# Nanobody substitutions against Marinobacterium FliT

The target was FliT from Marinobacterium, a protein known in other bacteria as a flagellar export chaperone. The site was an almost entirely helical surface, with leucines set among charged and polar side chains. All structures and binding outcomes here came from computation, and none was measured.

Target sequence, possibly a single domain: MKPIQECALRLLQSTLALVDAAKAGELSSIDSIQQQRQHLIAELDLLSHQPDDEETLLQIRRIIEQSRELENQASSLLQQQRDEANRTLSKLKVSKKARKAYGEF

Starting nanobody, 115 residues: QVQLQESGGGLVQAGGSLRLSCAASGSISSNSAMTWYRQAPGKQREWVATMVSEIIKFYASSVEGRFTLSRDNAKNTVYLQMNSLKPEDTAVYYCNLFNRNHHYWGQGTQVTVSS

Predicted complex (target, then binder):
């Protein structure tokens, strides 16, 4: 496997890990996964300056397109998790105010 | 440590089908990539297909539409269904697992397609 193909595959694998973390609600690992992805994107860009055959470039484009779709999925899932957390916090804030009004503990 | 075992190779007439298996021993992460390569006599090793998930699969243009990847997670096994085989598909087929920056190789299985 050529270095650029391996780099693109690593980016795809890390983006899958991002989707998995978002689905599982494992928000503590998101920052480290995104740092790894940023490094791989920079490496991929550097490697893309070298000439390559048409089939290799087509394969890389397909991998990158798939990675972008997964990134969009991960972003949507993370926004949903943030919205759910915000709704829970709003409910807790209302409940805390109501308890103050009626003599809470 | 992961060990890979290919099987399912053999002799088949042109237009026929074979299913190759790559069985892995040990624990495989959900984000591992399983790749098939092939090497014909006197030629360089050639990428054939890569599977990253049950949905995410990539194929070389020479095999797209004829070869299909599938996975049985319970058996830790990836399959390569090869249909409409041509004499040009004659090669030793190798499976490779790429996991956490490490490559694991199988021993290869011979596929021979007679005209």
């Amino acid at each position: 496997m050529k270095p650029i193909q391996e780099c693109a595959l690593r980016l795809l694998q890390s983006t899958l890990a991002l989707v998995d973390a978002a689905k599982a609600g494992e928000l503590s690992s998101i920052d480290s996964i995104q740092q790894q992805r940023q490094h791989l994107i920079a490496e991929l860009d550097l490697l893309s300056h070298q000439p390559d055959d048409e089939e290799t470039l087509l394969q890389i484009r397909r991998i990158i397109e798939q990675s972008r779709e997964l990134e969009n999925q991960a972003s949507s899932l993370l926004q949903q998790q943030r919205d759910e957390a915000n709704r829970t916090l709003s409910k807790l804030k209302v409940s805390k105010k109501a308890r103050k009004a009626y003599g809470e503990f | 440590q992961v060990q890979l075992q290919e099987s399912g190779g053999g002799l088949v007439q042109a237009g026929g089908s074979l299913r190759l298996s790559c069985a892995a021993s040990g624990s495989i992460s959900s984000n591992s990539a399983m790749t098939w390569y092939r090497q014909a006599p006197g030629k360089q090793r050639e990428w054939v297909a890569t599977m990253v998930s049950e949905i995410i699969k990539f194929y070389a243009s020479s095999v797209e539409g004829r070869f299909t990847l599938s996975r049985d997670n319970a058996k830790n096994t990836v399959y390569l269904q090869m249909n409409s085989l041509k004499p040009e598909d004659t090669a030793v087929y190798y499976c490779n697992l790429f996991n956490r920056n490490h490559h694991y190789w199988g021993q290869g299985t011979q596929v021979t397609v007679s005209s």

Numbering is sequential along each chain, with no antibody scheme applied.

In the starting model, the nanobody's CDR1 lay against target Leu9 and Gln13, and CDR3 against Glu6, Arg10 and Gln13. CDR2 covered a largely hydrophobic patch around target Leu12, Leu16 and Ile63, while the framework reached Glu55, Gln59 and Arg62.

Each variant was built on and compared with the reference, meaning the best design up to that point. Substituted residues always belong to the nanobody.

## 1. Phe98Lys

Phe98 in CDR3 rested against target Glu6, Arg10 and Gln13, and made a backbone hydrogen bond with Gln13. With lysine there, predicted affinity decreased sharply, and no reliable binding pose emerged. The ring probably supplied a broad packing surface that a flexible chain could not, and a positive charge beside target Arg10 may have added to the cost.

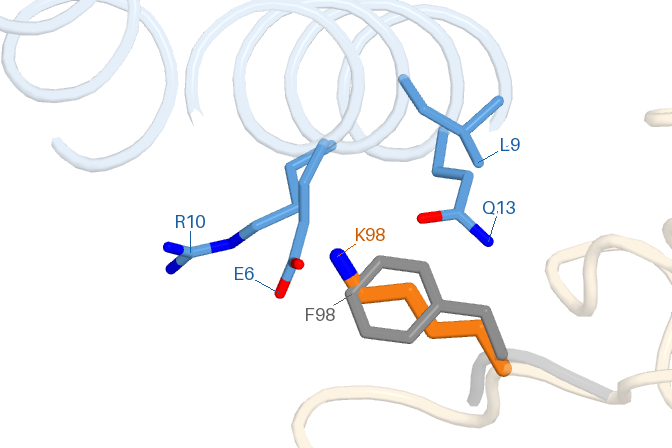
Phe98Lys laid onto the reference pose near target Glu6, Leu9, Arg10 and Gln13, with the old side chain gray, the new one orange and target residues blue. Dashes in these pictures mark polar contacts in a single prediction; the text follows the consensus of the predictions, so the two can differ.

## 2. Tyr59Arg + Phe98Val

Tyr59 in CDR2 only grazed target Gln59 and Arg62, whereas Phe98 lay across Glu6, Arg10 and Gln13. The pair came out behind in the prediction, with its placement uncertain. Valine may have been too short to replace the ring, or the new arginine may have repelled target Arg62.

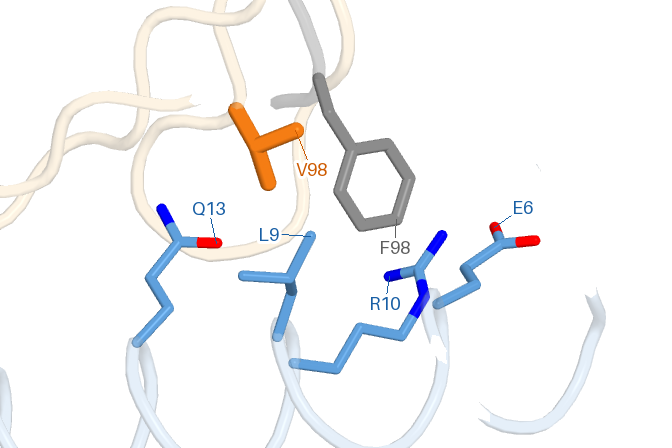
Phe98Val with target Glu6, Leu9, Arg10 and Gln13.

## 3. Ala33Gly + Thr50Tyr

Ala33 in CDR1 sat against target Leu9, and Thr50 in CDR2 brushed Met1 and Leu9. This variant underperformed badly in silico and could not be positioned reliably. Glycine removed a methyl group from the contact with Leu9 while tyrosine added considerable bulk nearby, and either could have spoiled the fit.

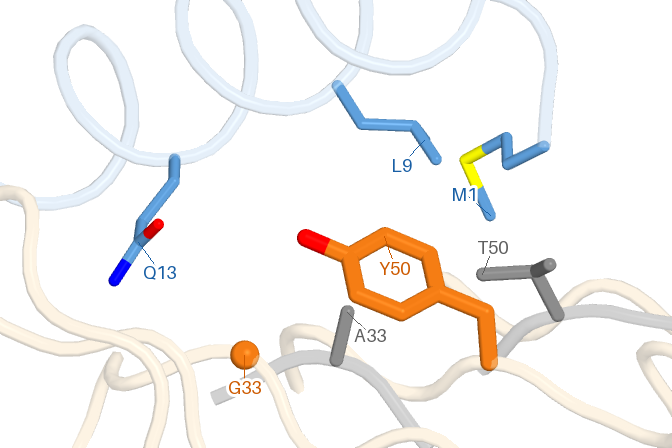
Thr50Tyr and Ala33Gly near target Met1, Leu9 and Gln13.

## 4. Ser30Lys + Ala33Ile

Ser30 in CDR1 had marginal contact with target Asp20, and Ala33 touched Leu9. Predicted affinity was essentially unchanged, so the reference stayed. Ile33 reached both Leu9 and Gln13 on the target, but Lys30 found no stable partner and nanobody Val52 lost its contact with Leu16. Position 33 apparently had room for a larger hydrophobic group, although gains and losses may have cancelled.

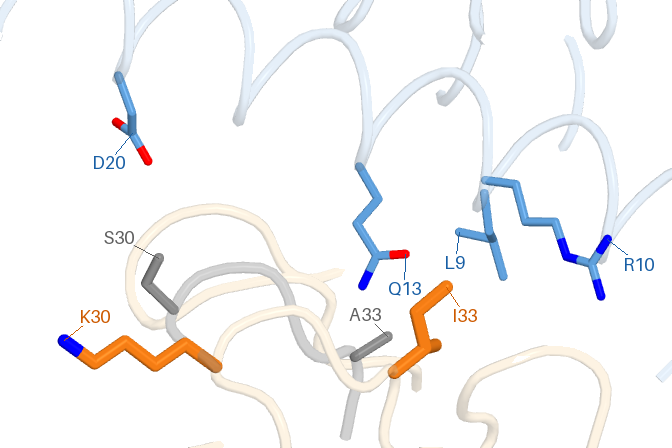
Ala33Ile and Ser30Lys with target Leu9, Arg10, Gln13 and Asp20.

## 5. Ser32Ile + Tyr59Phe

Both original residues were peripheral, with Ser32 in CDR1 just reaching target Gln13 and Tyr59 skimming Gln59 and Arg62. Predicted affinity decreased, and the model settled on no clear pose. Such faint starting contacts did not explain the loss.

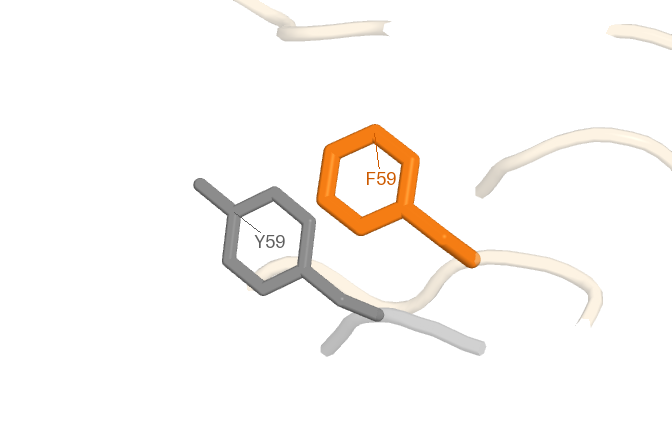
Tyr59Phe, with no target residue close enough to be drawn.

## 6. Thr50Asn + Phe58Leu

Thr50 lightly touched target Met1 and Leu9, while Phe58 in CDR2 nestled among Leu12, Arg62, Ile63 and Gln66. The variant came out far behind in the prediction and lacked a dependable pose. Leucine kept the hydrophobic character but perhaps filled the space less well than a flat ring, though Asn50 could also have contributed.

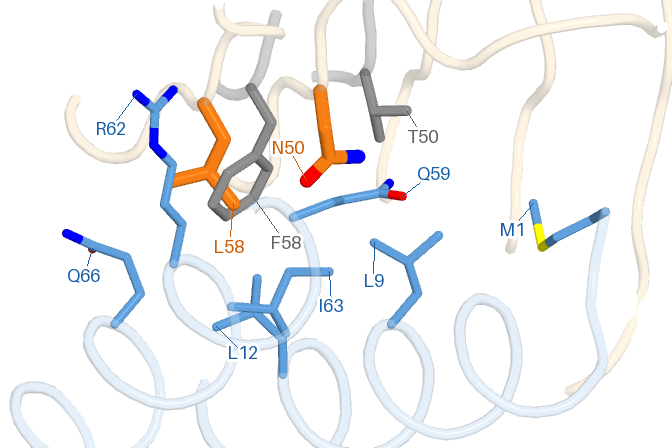
Phe58Leu and Thr50Asn among target Met1, Leu9, Leu12, Arg62, Ile63 and Gln66.

## 7. Val52Arg + Phe98Ser

Val52 in CDR2 contacted target Leu12 and Leu16, and Phe98 covered Glu6, Arg10 and Gln13. A large decrease in predicted affinity followed, leaving the binding mode unresolved. Both substitutions were plausible culprits, since one put a long, charged group against leucines and the other removed an aromatic surface.

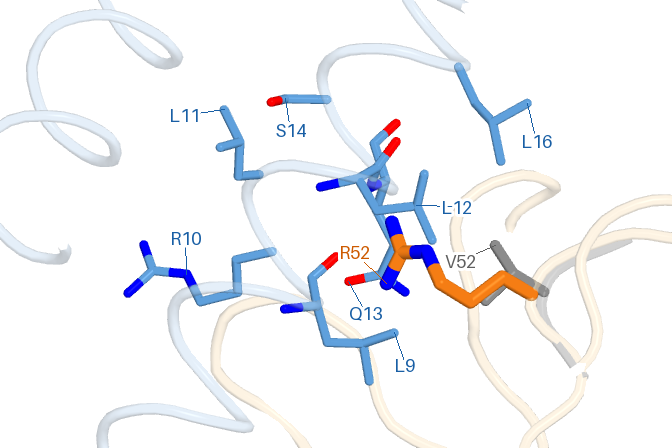
Val52Arg laid onto the reference pose, with target residues including Leu9, Leu12, Gln13 and Leu16.

## 8. Thr35Tyr + Phe58His

Thr35 in CDR1 was only just in touch with target Met1, and Phe58 occupied its niche among Leu12, Arg62, Ile63 and Gln66. In silico, the pair underperformed by a wide margin, without a trustworthy pose. Histidine's smaller, more polar ring probably suited the hydrophobic niche poorly, but crowding by Tyr35 was also possible.

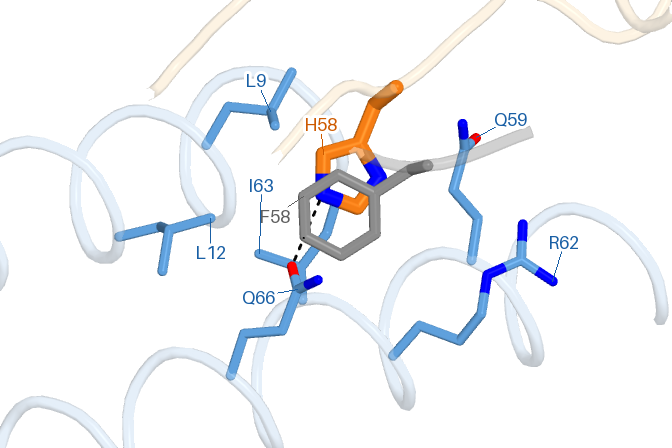
Phe58His with target residues including Leu12, Arg62, Ile63 and Gln66.

## 9. Ser30Trp + Tyr59Phe

Ser30 sat at the fringe by target Asp20, and Tyr59 by Gln59 and Arg62. This combination came out behind in the prediction, and its pose was uncertain. Sharing Tyr59Phe with variant 5, it cast suspicion on the loss of the hydroxyl, but that substitution was never tested alone and the contacts offered no mechanism.

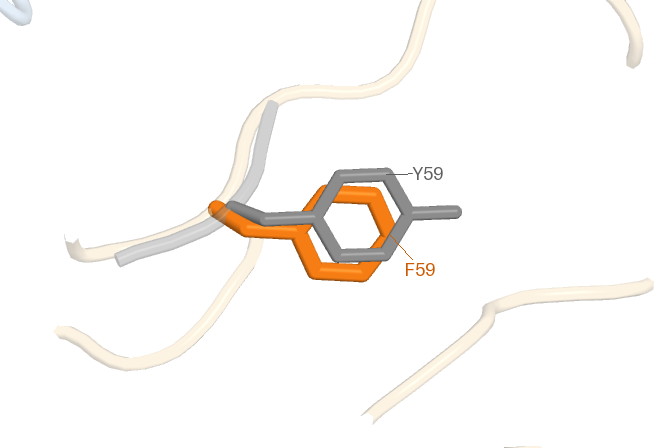
Tyr59Phe, shown without target residues because none lay near enough.

## 10. Asn31Gly + Ala33Lys

Asn31 in CDR1 made a backbone hydrogen bond with target Gln13, and Ala33 met Leu9. Predicted affinity decreased steeply, with no convincing arrangement of the complex. Glycine may have loosened the loop. Since isoleucine had been accommodated at position 33, any harm from lysine more likely reflected its charge or length than a strict need for alanine.

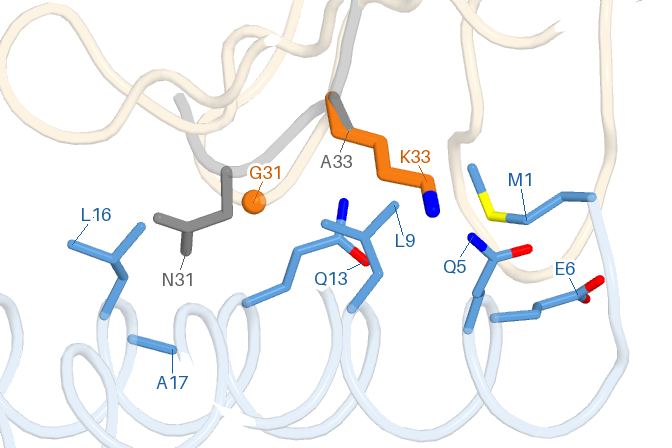
Ala33Lys and Asn31Gly laid onto the reference pose, near target residues including Glu6, Leu9, Gln13 and Leu16.

## 11. Asn101Ile

Asn101 in CDR3 was hydrogen-bonded to target Arg10. The isoleucine variant came out far ahead in the prediction and became the reference.

Ile101 itself only skimmed Arg10, so its own contacts did not explain the gain. Elsewhere, nanobody Arg100 formed a backbone hydrogen bond with target Arg10, and Asn31 gained packing against Leu16 and a hydrogen bond to Asp20, although Ile56 lost Leu70. The branched side chain may have favored a CDR3 shape that seated the whole nanobody better.

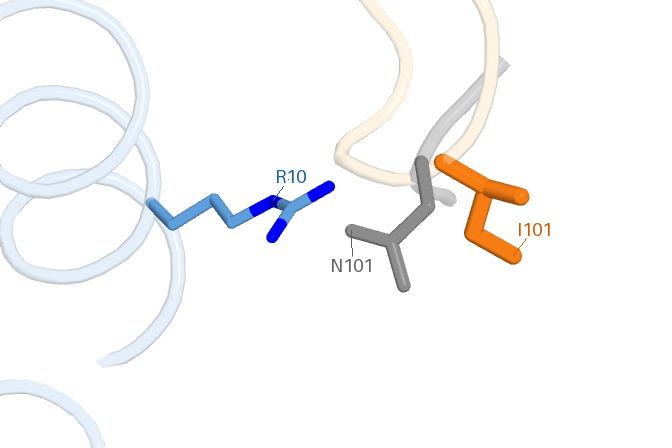
Asn101Ile beside target Arg10.

## 12. Ile56Val + Ile101Val

Ile56 in CDR2 lay against target Leu12, Leu16 and Gln66, while Ile101 grazed Arg10. Shortening both left the variant level with the reference in silico, and it was not kept. Val56 held Leu12 and Gln66 but lost Leu16, and Val101 still brushed Arg10. Both positions seemed to accept a slightly smaller branched hydrophobic residue.

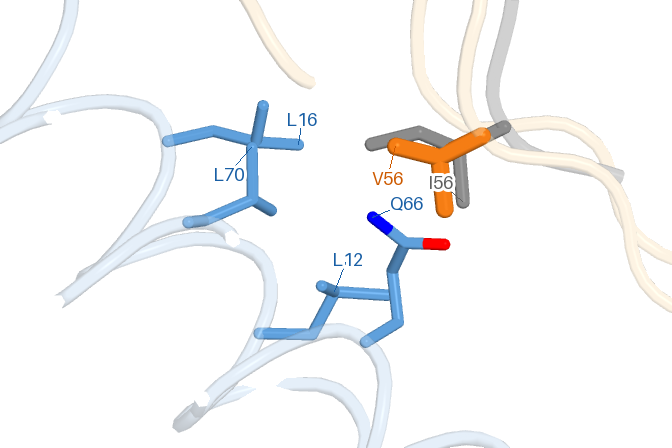
Ile56Val with target Leu12, Leu16, Gln66 and Leu70.

## 13. Phe58Tyr

This substitution added a hydroxyl to the ring enclosed by target Leu12, Arg62, Ile63 and Gln66. Predicted affinity decreased dramatically, and the pose was no longer well defined. The niche probably offered neither room nor a hydrogen-bonding partner for the hydroxyl. A snug, nonpolar fit would also account for the results with leucine and histidine there.

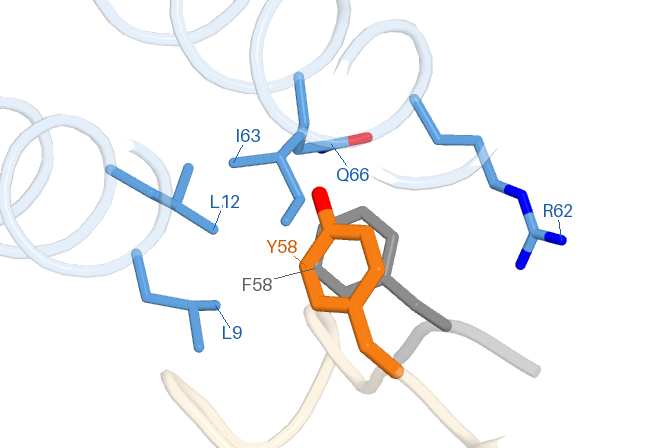
Phe58Tyr among target Leu9, Leu12, Arg62, Ile63 and Gln66.

## 14. Ser30Lys + Asn31Tyr

Ser30 had no persistent target contact by this stage. Asn31 touched target Leu16 and hydrogen-bonded to Asp20 and, through its backbone, to Gln13. The pair outperformed the reference in silico and replaced it.

Lys30 formed a salt bridge with Asp20. Tyr31 preserved both hydrogen bonds while spreading over Gln13, Leu16, Ala17 and Asp20, which plausibly suited this partly polar surface. Lys30 had found no partner in variant 4, so its salt bridge seemed to depend on context, and neither substitution could take sole credit.

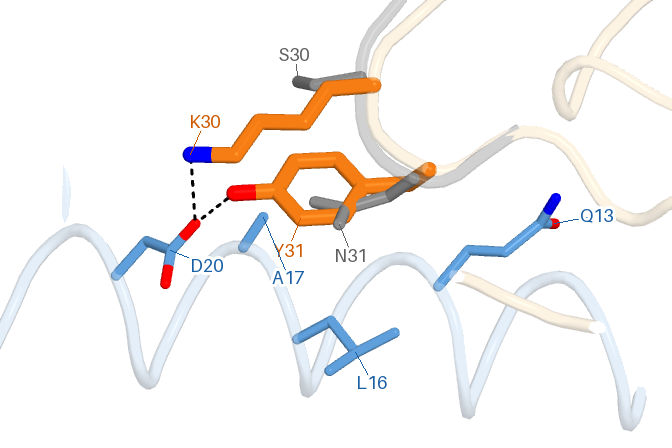
Asn31Tyr and Ser30Lys with target Gln13, Leu16, Ala17 and Asp20.

## 15. Phe58Asn + Phe98Ile

Phe58 still contacted target Leu12, Arg62, Ile63 and Gln66. Phe98 now lay against Glu6, Leu9 and Arg10, with its backbone bonded to Gln13. Replacing both put the variant far behind in the prediction, with no credible pose. The contributions were inseparable, but the result fitted the earlier signs that both sites favored phenylalanine.

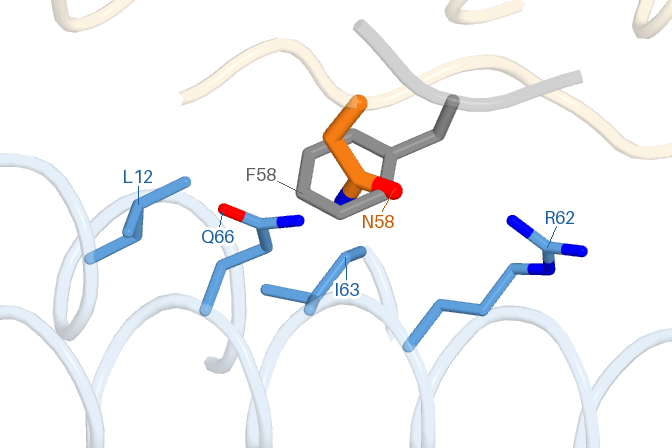
Phe58Asn with target Leu12, Arg62, Ile63 and Gln66.

## 16. Val52Ala

Val52 rested against target Leu12. Trimmed to alanine, the variant underperformed in silico. Ala52 made only glancing contact with Leu9 and Leu12, nanobody Ile56 lost target Leu16, and Tyr59 lost a backbone hydrogen bond with Arg62. Valine's branches probably both filled space and helped hold CDR2 in position.

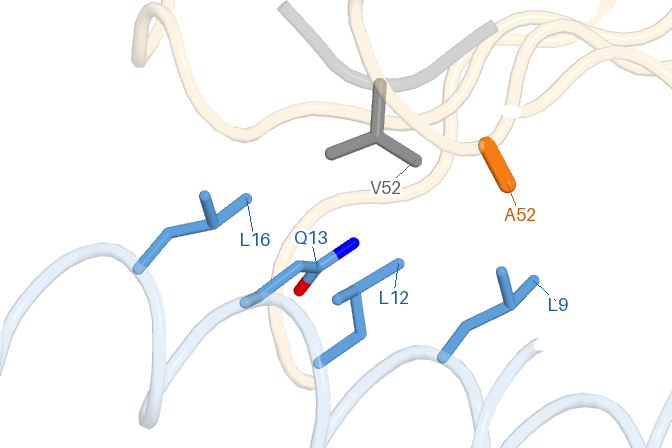
Val52Ala near target Leu9, Leu12, Gln13 and Leu16.

## 17. Tyr31His + Asn96Trp

Tyr31 covered target Gln13, Leu16, Ala17 and Asp20, and Asn96 in CDR3 just reached Met1. Predicted affinity decreased. His31 retained the hydrogen bonds with Gln13 and Asp20 but packed only against Leu16, while Trp96 gained contact with Met1 and Leu9. Reduced coverage at position 31 may have outweighed that gain, or the tryptophan may itself have been an awkward fit.

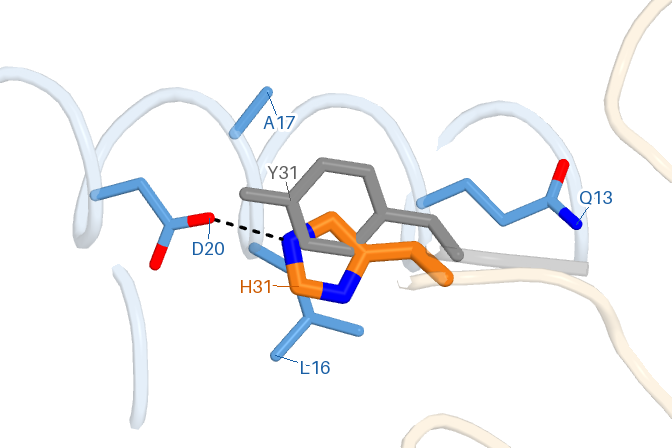
Tyr31His with target Gln13, Leu16, Ala17 and Asp20.

## 18. Ser32Asp + Arg100Tyr

Ser32 brushed target Gln13, while Arg100 in CDR3 leaned against Gln13 and made a backbone hydrogen bond with Arg10. This variant came out ahead in the prediction and was carried forward.

Tyr100 kept that bond and packed against Arg10, Gln13 and Gln36. Asp32 remained peripheral, and nanobody Ile56 lost target Leu16. Broader packing and the removal of a positive charge near Arg10 offered a likely explanation, although a contribution from Asp32 could not be excluded.

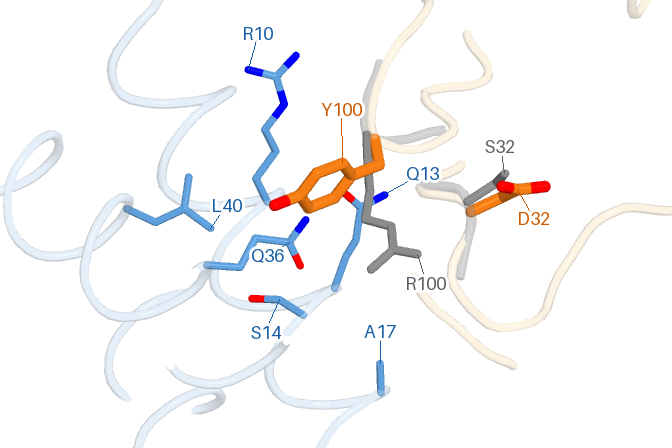
Arg100Tyr and Ser32Asp with target residues including Arg10, Gln13, Ala17 and Gln36.

## What this target wants from a binder

Variant 18 was the best design overall, carrying Ser30Lys + Asn31Tyr + Ser32Asp + Arg100Tyr + Asn101Ile. Its interface was modelled with confidence, and it came out far ahead of the starting nanobody in the prediction.

Final sequence: QVQLQESGGGLVQAGGSLRLSCAASGSISKYDAMTWYRQAPGKQREWVATMVSEIIKFYASSVEGRFTLSRDNAKNTVYLQMNSLKPEDTAVYYCNLFNYIHHYWGQGTQVTVSS

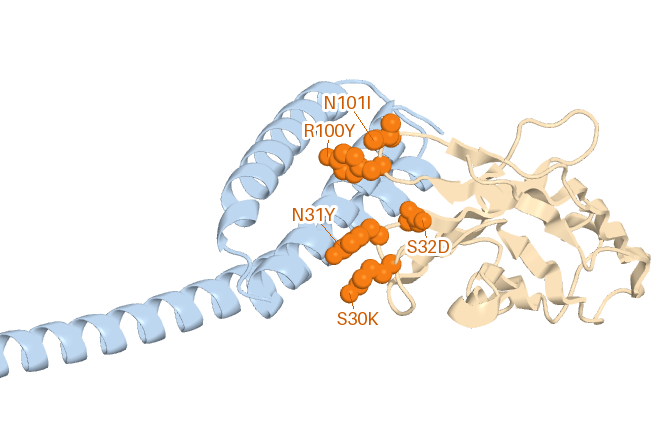
The final complex, with the target pale blue, the nanobody pale orange and side chains that differ from the start as orange spheres.

The predictions favored two phenylalanine anchors on the nanobody: Phe58 among target Leu12, Arg62, Ile63 and Gln66, and Phe98 across Glu6, Leu9, Arg10 and Gln13. Every variant that replaced either fell behind. Around them, the models favored compact hydrophobic residues, with valine over alanine at 52, alanine or isoleucine at 33, and isoleucine or valine at 56. At 101, isoleucine was strongly preferred to asparagine, and valine appeared comparable.

On the more polar surface, the favored designs had tyrosines at 31 and 100 and a lysine at 30 facing target Asp20, though each arrived as part of a pair. The framework added Trp47 against target Gln59, Ser61 bonded to Glu55 and a salt bridge from Glu64 to Arg62, none of which was varied.

The predictions argued most directly against a hydroxyl on the ring at 58, lysine at 98 and shrinking Val52. With less certainty, they also disfavored replacing Tyr59, adding bulk at 35 or 50, and pointing charged side chains at the target's leucines.